User: My target is phenylpyruvate tautomerase PptA from Ilumatobacter fluminis, a member of the 4-oxalocrotonate tautomerase family.

Target sequence: MPIANCFVRSDIGPIDVDRVVEVWSVVSGVADEEMTVNVVRGEQGGKRYAATASLTLPSLWSGDDVERLATGLSQALADATGAAADSILVITTLIPSGSVVEAGHLVHW

Starting nanobody: EVQLVESGGGLVQAGESLRLSCAASGSTSGITSSGWYRQPPGKQREGVAAIMSDGGMAYAESVKGRFAISKANAKNTVYLQMNSLRPEDTAVYYCKVNRLGKNYWGQGTQVTVSS

Modelled complex:
Amino acid sequence: MPIANCFVRSDIGPIDVDRVVEVWSVVSGVADEEMTVNVVRGEQGGKRYAATASLTLPSLWSGDDVERLATGLSQALADATGAAADSILVITTLIPSGSVVEAGHLVHW
Amino acid sequence: EVQLVESGGGLVQAGESLRLSCAASGSTSGITSSGWYRQPPGKQREGVAAIMSDGGMAYAESVKGRFAISKANAKNTVYLQMNSLRPEDTAVYYCKVNRLGKNYWGQGTQVTVSS
Repeated sequence: MPIANCFVRSDIGPIDVDRVVEVWSVVSGVADEEMTVNVVRGEQGGKRYAATASLTLPSLWSGDDVERLATGLSQALADATGAAADSILVITTLIPSGSVVEAGHLVHW
Repeated sequence: EVQLVESGGGLVQAGESLRLSCAASGSTSGITSSGWYRQPPGKQREGVAAIMSDGGMAYAESVKGRFAISKANAKNTVYLQMNSLRPEDTAVYYCKVNRLGKNYWGQGTQVTVSS
């Protein structure tokens, strides 16, 4: 259940979300069927990025998996936007067991 | 519809090489990516390598420098060259193609690497 909520600066062209998932899955080693990538385009102020992403992960992922998922998402967004890696920001949040409702049920791990 | 046929799997010793092939047939226009996934024993399926229609490539960190993906567009075939194989590479390897936003999968080919 890796969930990526991505905000892409509006002057970047359309994003191929299927390409983002493919690159992310391959570089992270996590199956693409477990991933969700949401992309919204809009305006930024202050320090500008080509893309920022909030990556939400269940706390059950190992530290190595978290690192691969976060860095892999940064690579996938850089590829999809055509932007330099230093213009991509990924912030990861680990959420505890019992913080997810899926299909109407609390999820525990 | 896209049909995928994998070949080239087998049993090898650690340090040896294998080359996997995936031949695509049917409605092959509009393929945006082709790739290889693997399912190790008792684990979830994981990405290995992908090649995009523009030639861009992606690799899992665990295989970088050892595996190489390539394609022969005239043959509608994608290859995975696997060098310096390790016991941890033991898995069923699946070919995958994305066409017009839909994934198509091969039946899988077993790769077993003994120590």

Where does the nanobody sit?

Advisor: On a mostly helical patch spanning target Asp18 to Glu33, with Asp79 nearby. Every structure and outcome here is computed, and nothing has been measured. Numbering runs sequentially along each chain, not by an antibody scheme.

The binder's framework Tyr37 hydrogen-bonds to target Glu22 and Ser25. Salt bridges join binder Arg45 to target Glu33, binder Asp54 to target Arg19, and binder Lys96 to target Glu22 and Asp32.

User: Would M52F strengthen how the binder grips the target?

Advisor: Yes, it is predicted to strengthen binding. In CDR2, Met52 touches only target Arg19, whereas Phe52 also reaches Glu22 and Val23. The broad ring probably covers more of the helix, including the carbon stems of the charged side chains. This variant becomes the baseline.

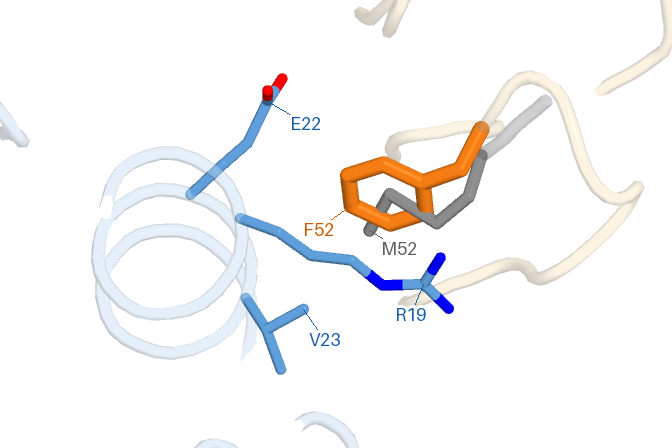
M52F beside target Arg19, Glu22 and Val23, with the old side chain gray, the new one orange and target residues blue. These views use one predicted model apiece and draw its polar contacts as dashes; the text goes by what most predictions agree on, which may be fewer bonds.

User: What would you expect F52Y to do to binding strength?

Advisor: Probably weaken it greatly. Phe52 lies against target Arg19, Glu22 and Val23, but with tyrosine no reliable pose emerges. The only addition is a hydroxyl, which may be costly to bury here. Phe52 stays.

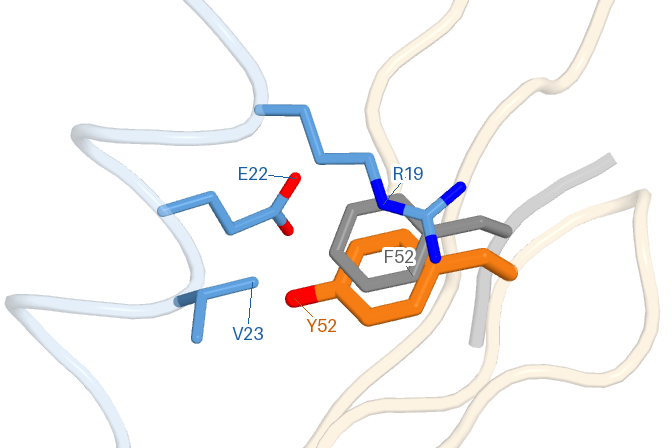
F52Y beside target Arg19, Glu22 and Val23.

User: Would ordering F52Y, D54V and A58H give me a better binder?

Advisor: No, the prediction is a far worse binder, with no dependable placement. Besides adding that hydroxyl, these CDR2 edits remove the charge paired with target Arg19 and put a polar ring where alanine meets target Val23 and Val26. Their effects cannot be separated.

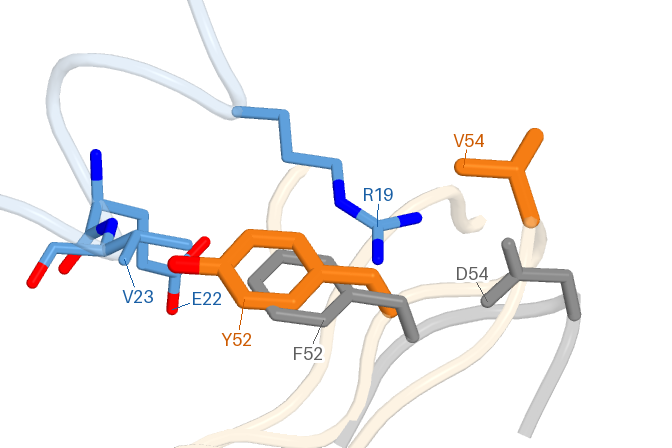
D54V and F52Y laid onto the baseline pose, near target Arg19, Glu22 and Val23.

User: Would S33T with G56T strengthen the grip?

Advisor: No, the modelled grip weakens. In CDR1, Thr33 trades serine's hydrogen bond to target Glu22 for packing. In CDR2, Thr56 hydrogen-bonds to target Arg19, which glycine only grazes. Binder Tyr37 and Ala60 also gain contacts with target Glu22 and Val26, respectively, so the contacts do not explain the loss. Neither edit is kept.

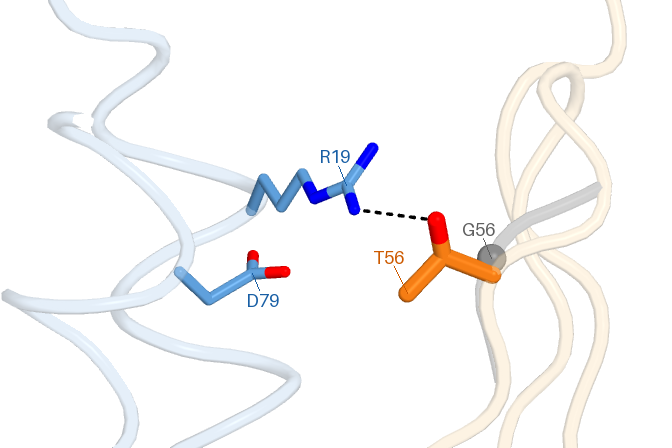
G56T near target Arg19 and Asp79.

User: What should S29D with A58F do to binding, if anything?

Advisor: Probably strengthen it. CDR1 position 29 has no lasting target contact either way. Ala58 touches target Val23 and Val26, while Phe58 keeps Val23 and extends to Val27 and Asp79. A large nonpolar ring suits this valine-rich surface, making it the likelier contributor, though the pair does not isolate it. Both edits enter the baseline.

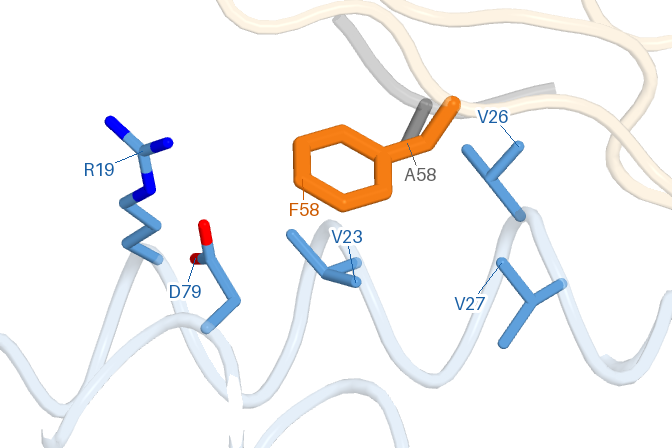
A58F among target Arg19, Val23, Val26, Val27 and Asp79.

User: Would ordering F52Y on this baseline give me a better binder?

Advisor: No, it is predicted to be far worse. Tyr52 still rests against target Arg19 and Val23, but hydrogen-bonds to Glu22 where phenylalanine packs against it. A new hydrogen bond need not repay the cost of stripping water from its partners, which may be the trouble here.

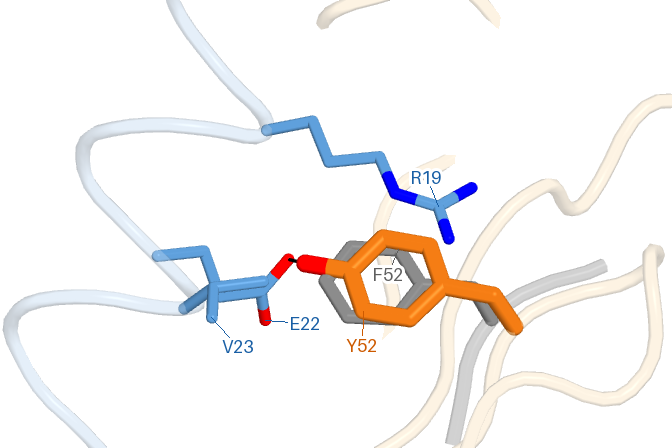
F52Y with target Arg19, Glu22 and Val23.

User: Would F58G tighten the binder's hold?

Advisor: No, the predicted hold is much weaker, and the binder has no trustworthy pose. Glycine removes the ring spanning target Val23, Val27 and Asp79 and may loosen the backbone too. This single edit supports keeping Phe58.

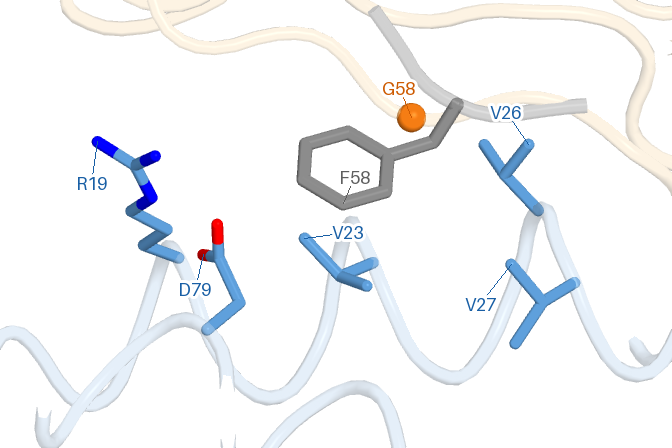
F58G near target Val23, Val26, Val27 and Asp79.

User: How would you expect S33D, F58P and G101P to affect binding?

Advisor: They probably weaken it severely, leaving the pose uncertain. Asp33 puts a negative charge where serine bonds to target Glu22, Pro58 removes the ring from the target valines, and Pro101 constrains CDR3 where glycine skims target Asp18. Any of these could contribute, and none is kept.

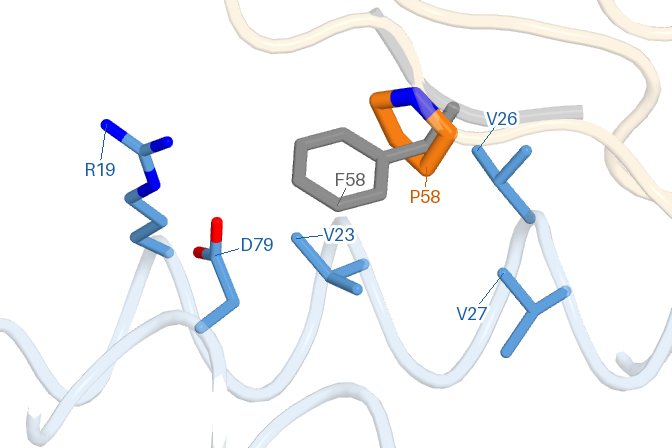
F58P near target Val23, Val26, Val27 and Asp79.

User: Would ordering S33F, G55D and G56V improve on what I have?

Advisor: Yes, a better binder is predicted. Phe33 gives up serine's hydrogen bond to lie against target Asp18 and Glu22, and binder Tyr37 gains packing and a hydrogen bond with that glutamate. In CDR2, position 55 still makes no steady contact, while Val56 only brushes target Arg19 and Asp79. The new ring plausibly extends coverage of the helix, but no edit can be credited alone. All three join the baseline.

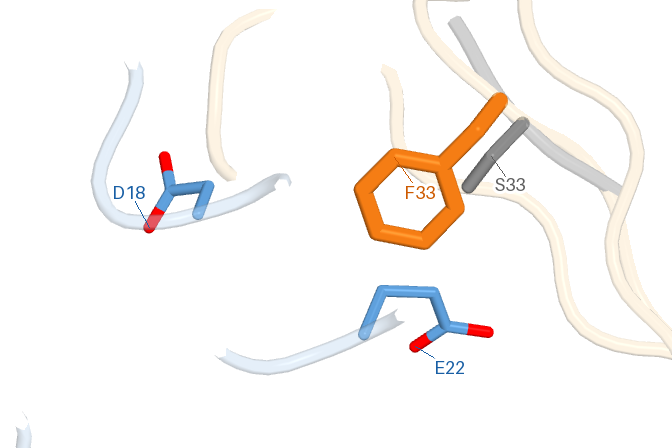
S33F beside target Asp18 and Glu22.

User: Would M57K with K102V strengthen the grip?

Advisor: No, predicted binding stays roughly where it is. Neither CDR2 position 57 nor CDR3 position 102 engages the target consistently, before or after, so the added and removed charges seem to have no partner. The baseline stands.

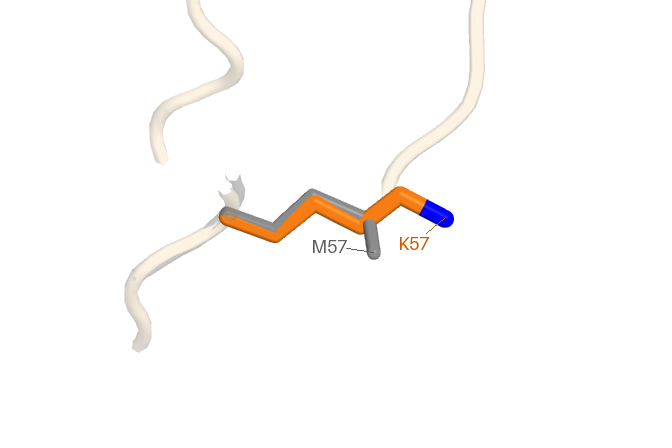
M57K, with no target residue close enough to draw.

User: What would you expect from F52Y now that the binder has Phe33?

Advisor: Probably much weaker binding. Tyr52 retains target Arg19 and Val23 but loses Glu22. Binder Phe33 also loses target Asp18, and binder Tyr37 lets go of target Glu22. The hydroxyl appears to unsettle the neighbouring rings, so Phe52 remains.

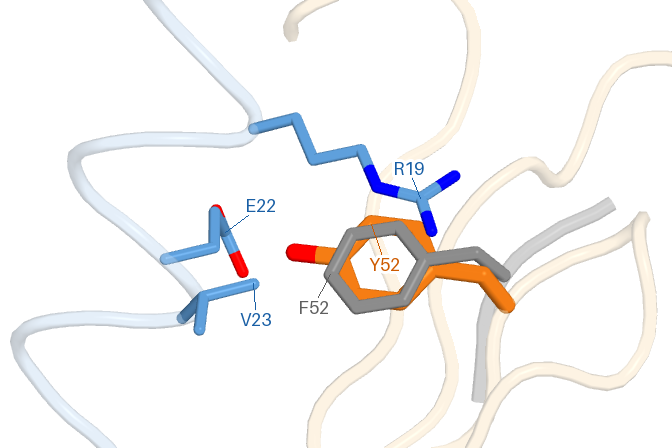
F52Y next to target Arg19, Glu22 and Val23.

User: Would ordering F52M, V56G and F58A give me a better binder?

Advisor: No, a worse one is expected. With these starting residues restored, Met52 touches only target Arg19, Ala58 only target Val23, and Gly56 nothing steadily. Binder Phe33 picks up target Arg19, but binder Tyr37 and Glu46 lose target Ser25 and Gly29, respectively. Reduced coverage of the helix is a likely cause, and the edits are dropped.

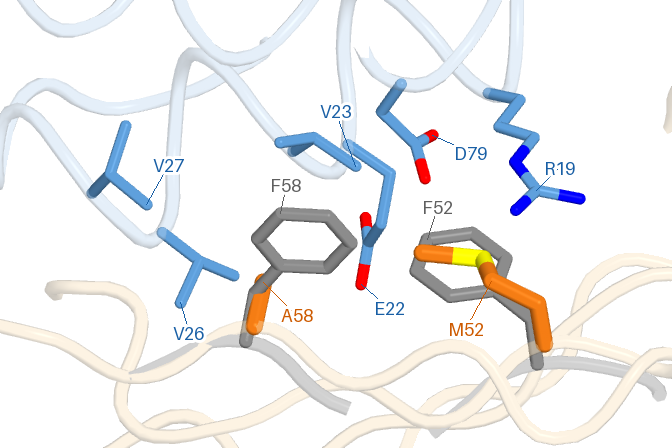
F58A and F52M with target Arg19, Glu22, Val23, Val26, Val27 and Asp79.

User: Would T32G with M57K make the binder hold tighter?

Advisor: No, computed binding is about the same. CDR1 position 32 and CDR2 position 57 form no persistent target contact in either version. The baseline is unchanged.

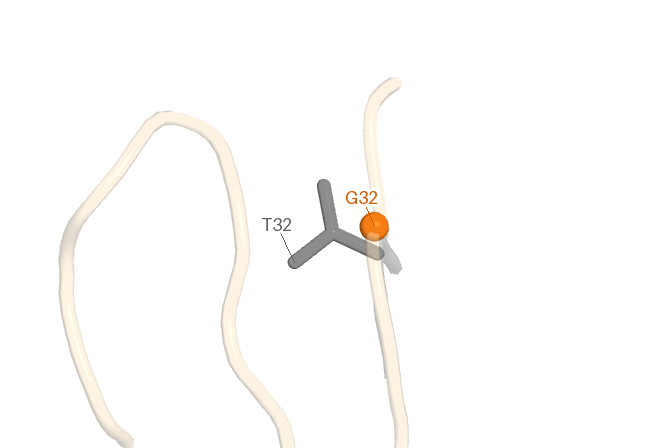
T32G, with no target residue near enough to show.

User: What would F52I, F58N and N103I do to binding strength?

Advisor: Probably weaken it sharply, with no credible pose to inspect. Branched Ile52 replaces the flat ring over target Arg19, Glu22 and Val23, and polar Asn58 seems poorly matched to the target valines. In CDR3, the replaced Asn103 only grazes target Asp32. Losing both rings is a plausible explanation, and nothing is carried forward.

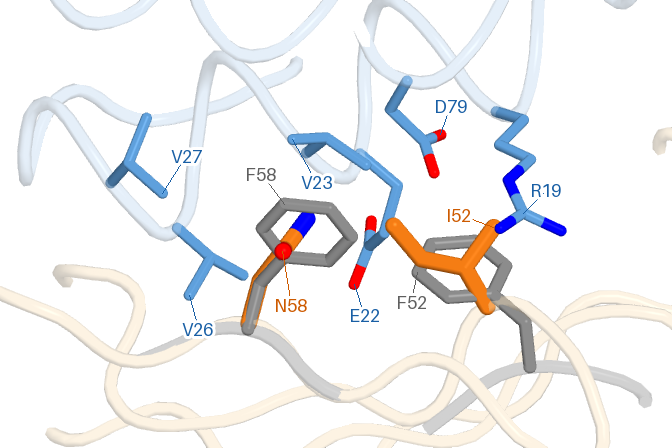
F58N and F52I laid onto the baseline pose, near target Arg19, Glu22, Val23, Val27 and Asp79.

User: Would ordering K102V alone give me a better binder?

Advisor: No, the prediction is an equivalent binder. Neither Lys102 nor Val102 holds a target contact. Framework Glu46 loses its touch on target Gly29 without evident cost. The baseline keeps lysine.

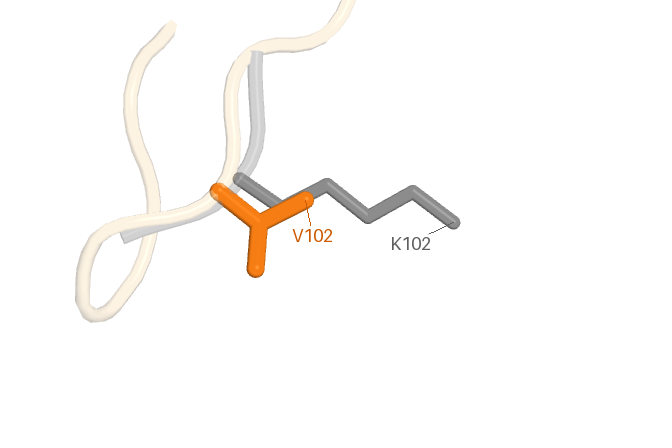
K102V, with no target residue in drawing range.

User: Would G30N with K102V strengthen the grip?

Advisor: No, the modelled grip hardly changes. Asn30 adds a polar side chain to CDR1 but, like glycine, finds no steady partner on the target, and binder position 102 remains unengaged. Neither edit is adopted.

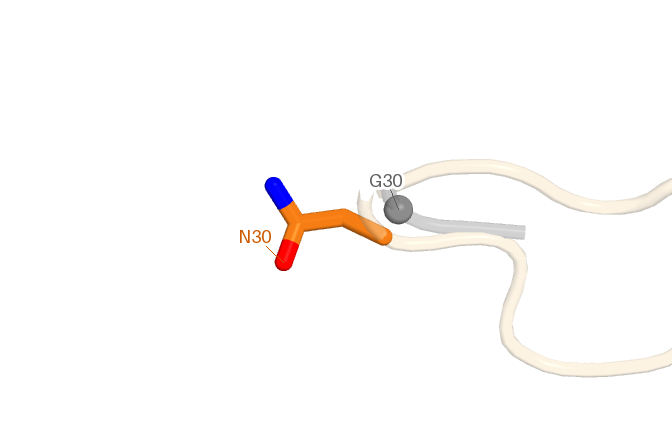
G30N, with no target residue close enough to appear.

User: What do you expect T32G with K102V to do to binding?

Advisor: Probably nothing. Both positions lack stable target contacts before and after. Binder Tyr37 loses its hydrogen bond to target Ser25, apparently a tolerable change here. The baseline stays.

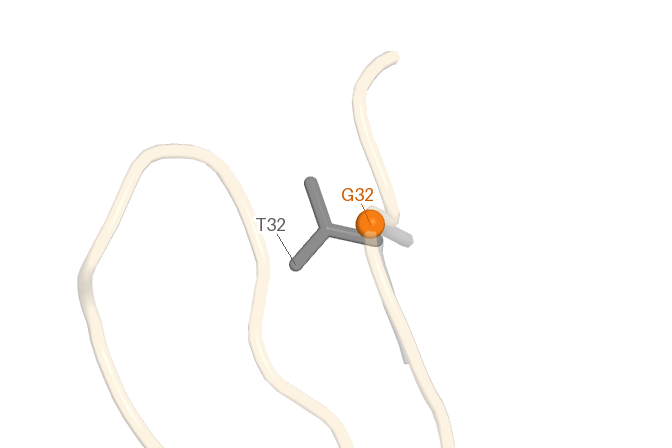
T32G, with no target residue near enough to draw.

User: Would ordering A50L, F52L and N103A get me a better binder?

Advisor: No, a far worse one is predicted. In CDR2, Leu50 adds target Val23 and Val26 to alanine's contact with Glu22, but Leu52 retains only target Arg19. Ala103 loses a faint contact with target Asp32. Binder Tyr37 also loses its packing with target Glu22 and bond to Ser25, and binder Glu46 leaves target Gly29. Extra bulk at 50 seemingly cannot offset these losses, and might cause some. The edits are discarded.

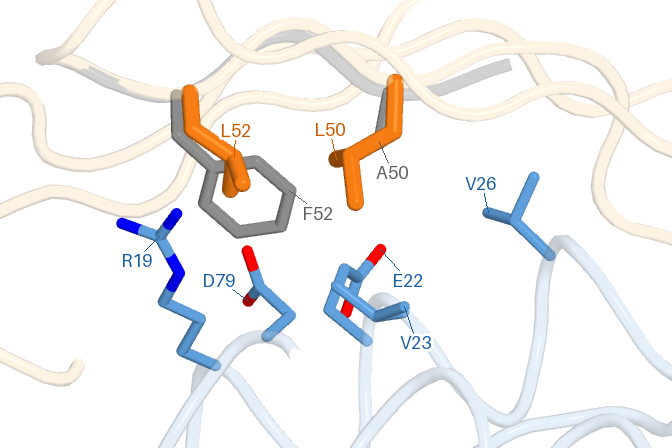
F52L and A50L beside target Arg19, Glu22, Val23 and Val26.

User: Would F33Y with F58W strengthen how the binder grips?

Advisor: No, the predicted grip weakens greatly. Tyr33 keeps target Asp18 and Glu22 and adds a hydrogen bond to the latter. Trp58 keeps target Val23, Val27 and Asp79, reaches Gln75 and hydrogen-bonds to Asp79. These contacts do not account for the drop, though extra bulk or buried polar groups at either position might. Both phenylalanines stay.

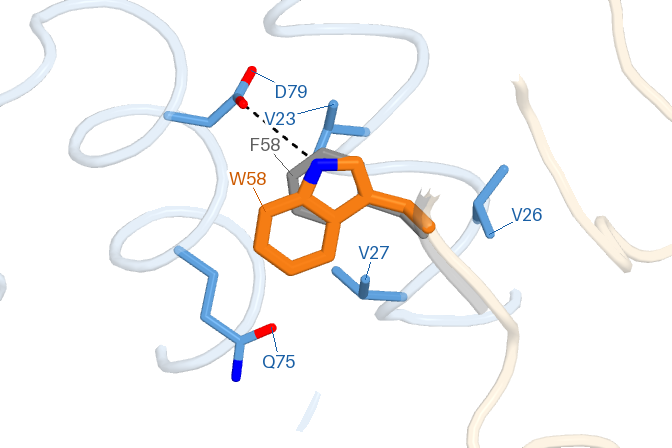
F58W among target Val23, Val26, Val27, Gln75 and Asp79.

User: Which design is best overall?

Advisor: The baseline carrying S29D, S33F, M52F, G55D, G56V and A58F. It is predicted to bind far better than the start, with a confidently modelled interface.

Final sequence: EVQLVESGGGLVQAGESLRLSCAASGSTDGITFSGWYRQPPGKQREGVAAIFSDDVMFYAESVKGRFAISKANAKNTVYLQMNSLRPEDTAVYYCKVNRLGKNYWGQGTQVTVSS

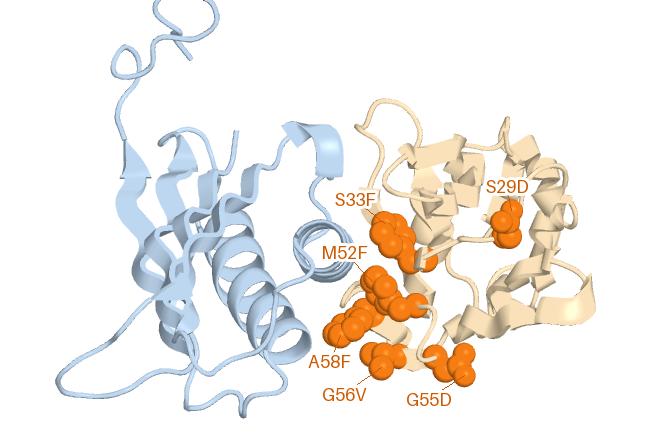
The final complex, with the target pale blue, the binder pale orange and side chains that differ from the start as orange spheres.

User: What does this target want from a binder?

Advisor: The predictions favor flat, nonpolar rings along its helical face: binder Phe33 over target Asp18 and Glu22, binder Phe52 over target Arg19, Glu22 and Val23, and binder Phe58 over target Val23, Val27 and Asp79. Single edits support Phe52 and Phe58, while the evidence for Phe33 comes only from combined edits.

Around those rings, the favored design keeps a small Ala50, the hydrogen bonds of Tyr37, and the salt bridges of Arg45, Asp54 and Lys96, though none of these binder residues is tested alone. The edits tried at binder positions 30, 32, 57 and 102 make little predicted difference.

The predictions disfavor tyrosine at 52 in every background tried, as well as every variant that removes the ring at 52 or 58, and Tyr33 paired with Trp58. Even on this heavily charged surface, they favor plain phenylalanine packing over larger rings that offer extra hydrogen bonds.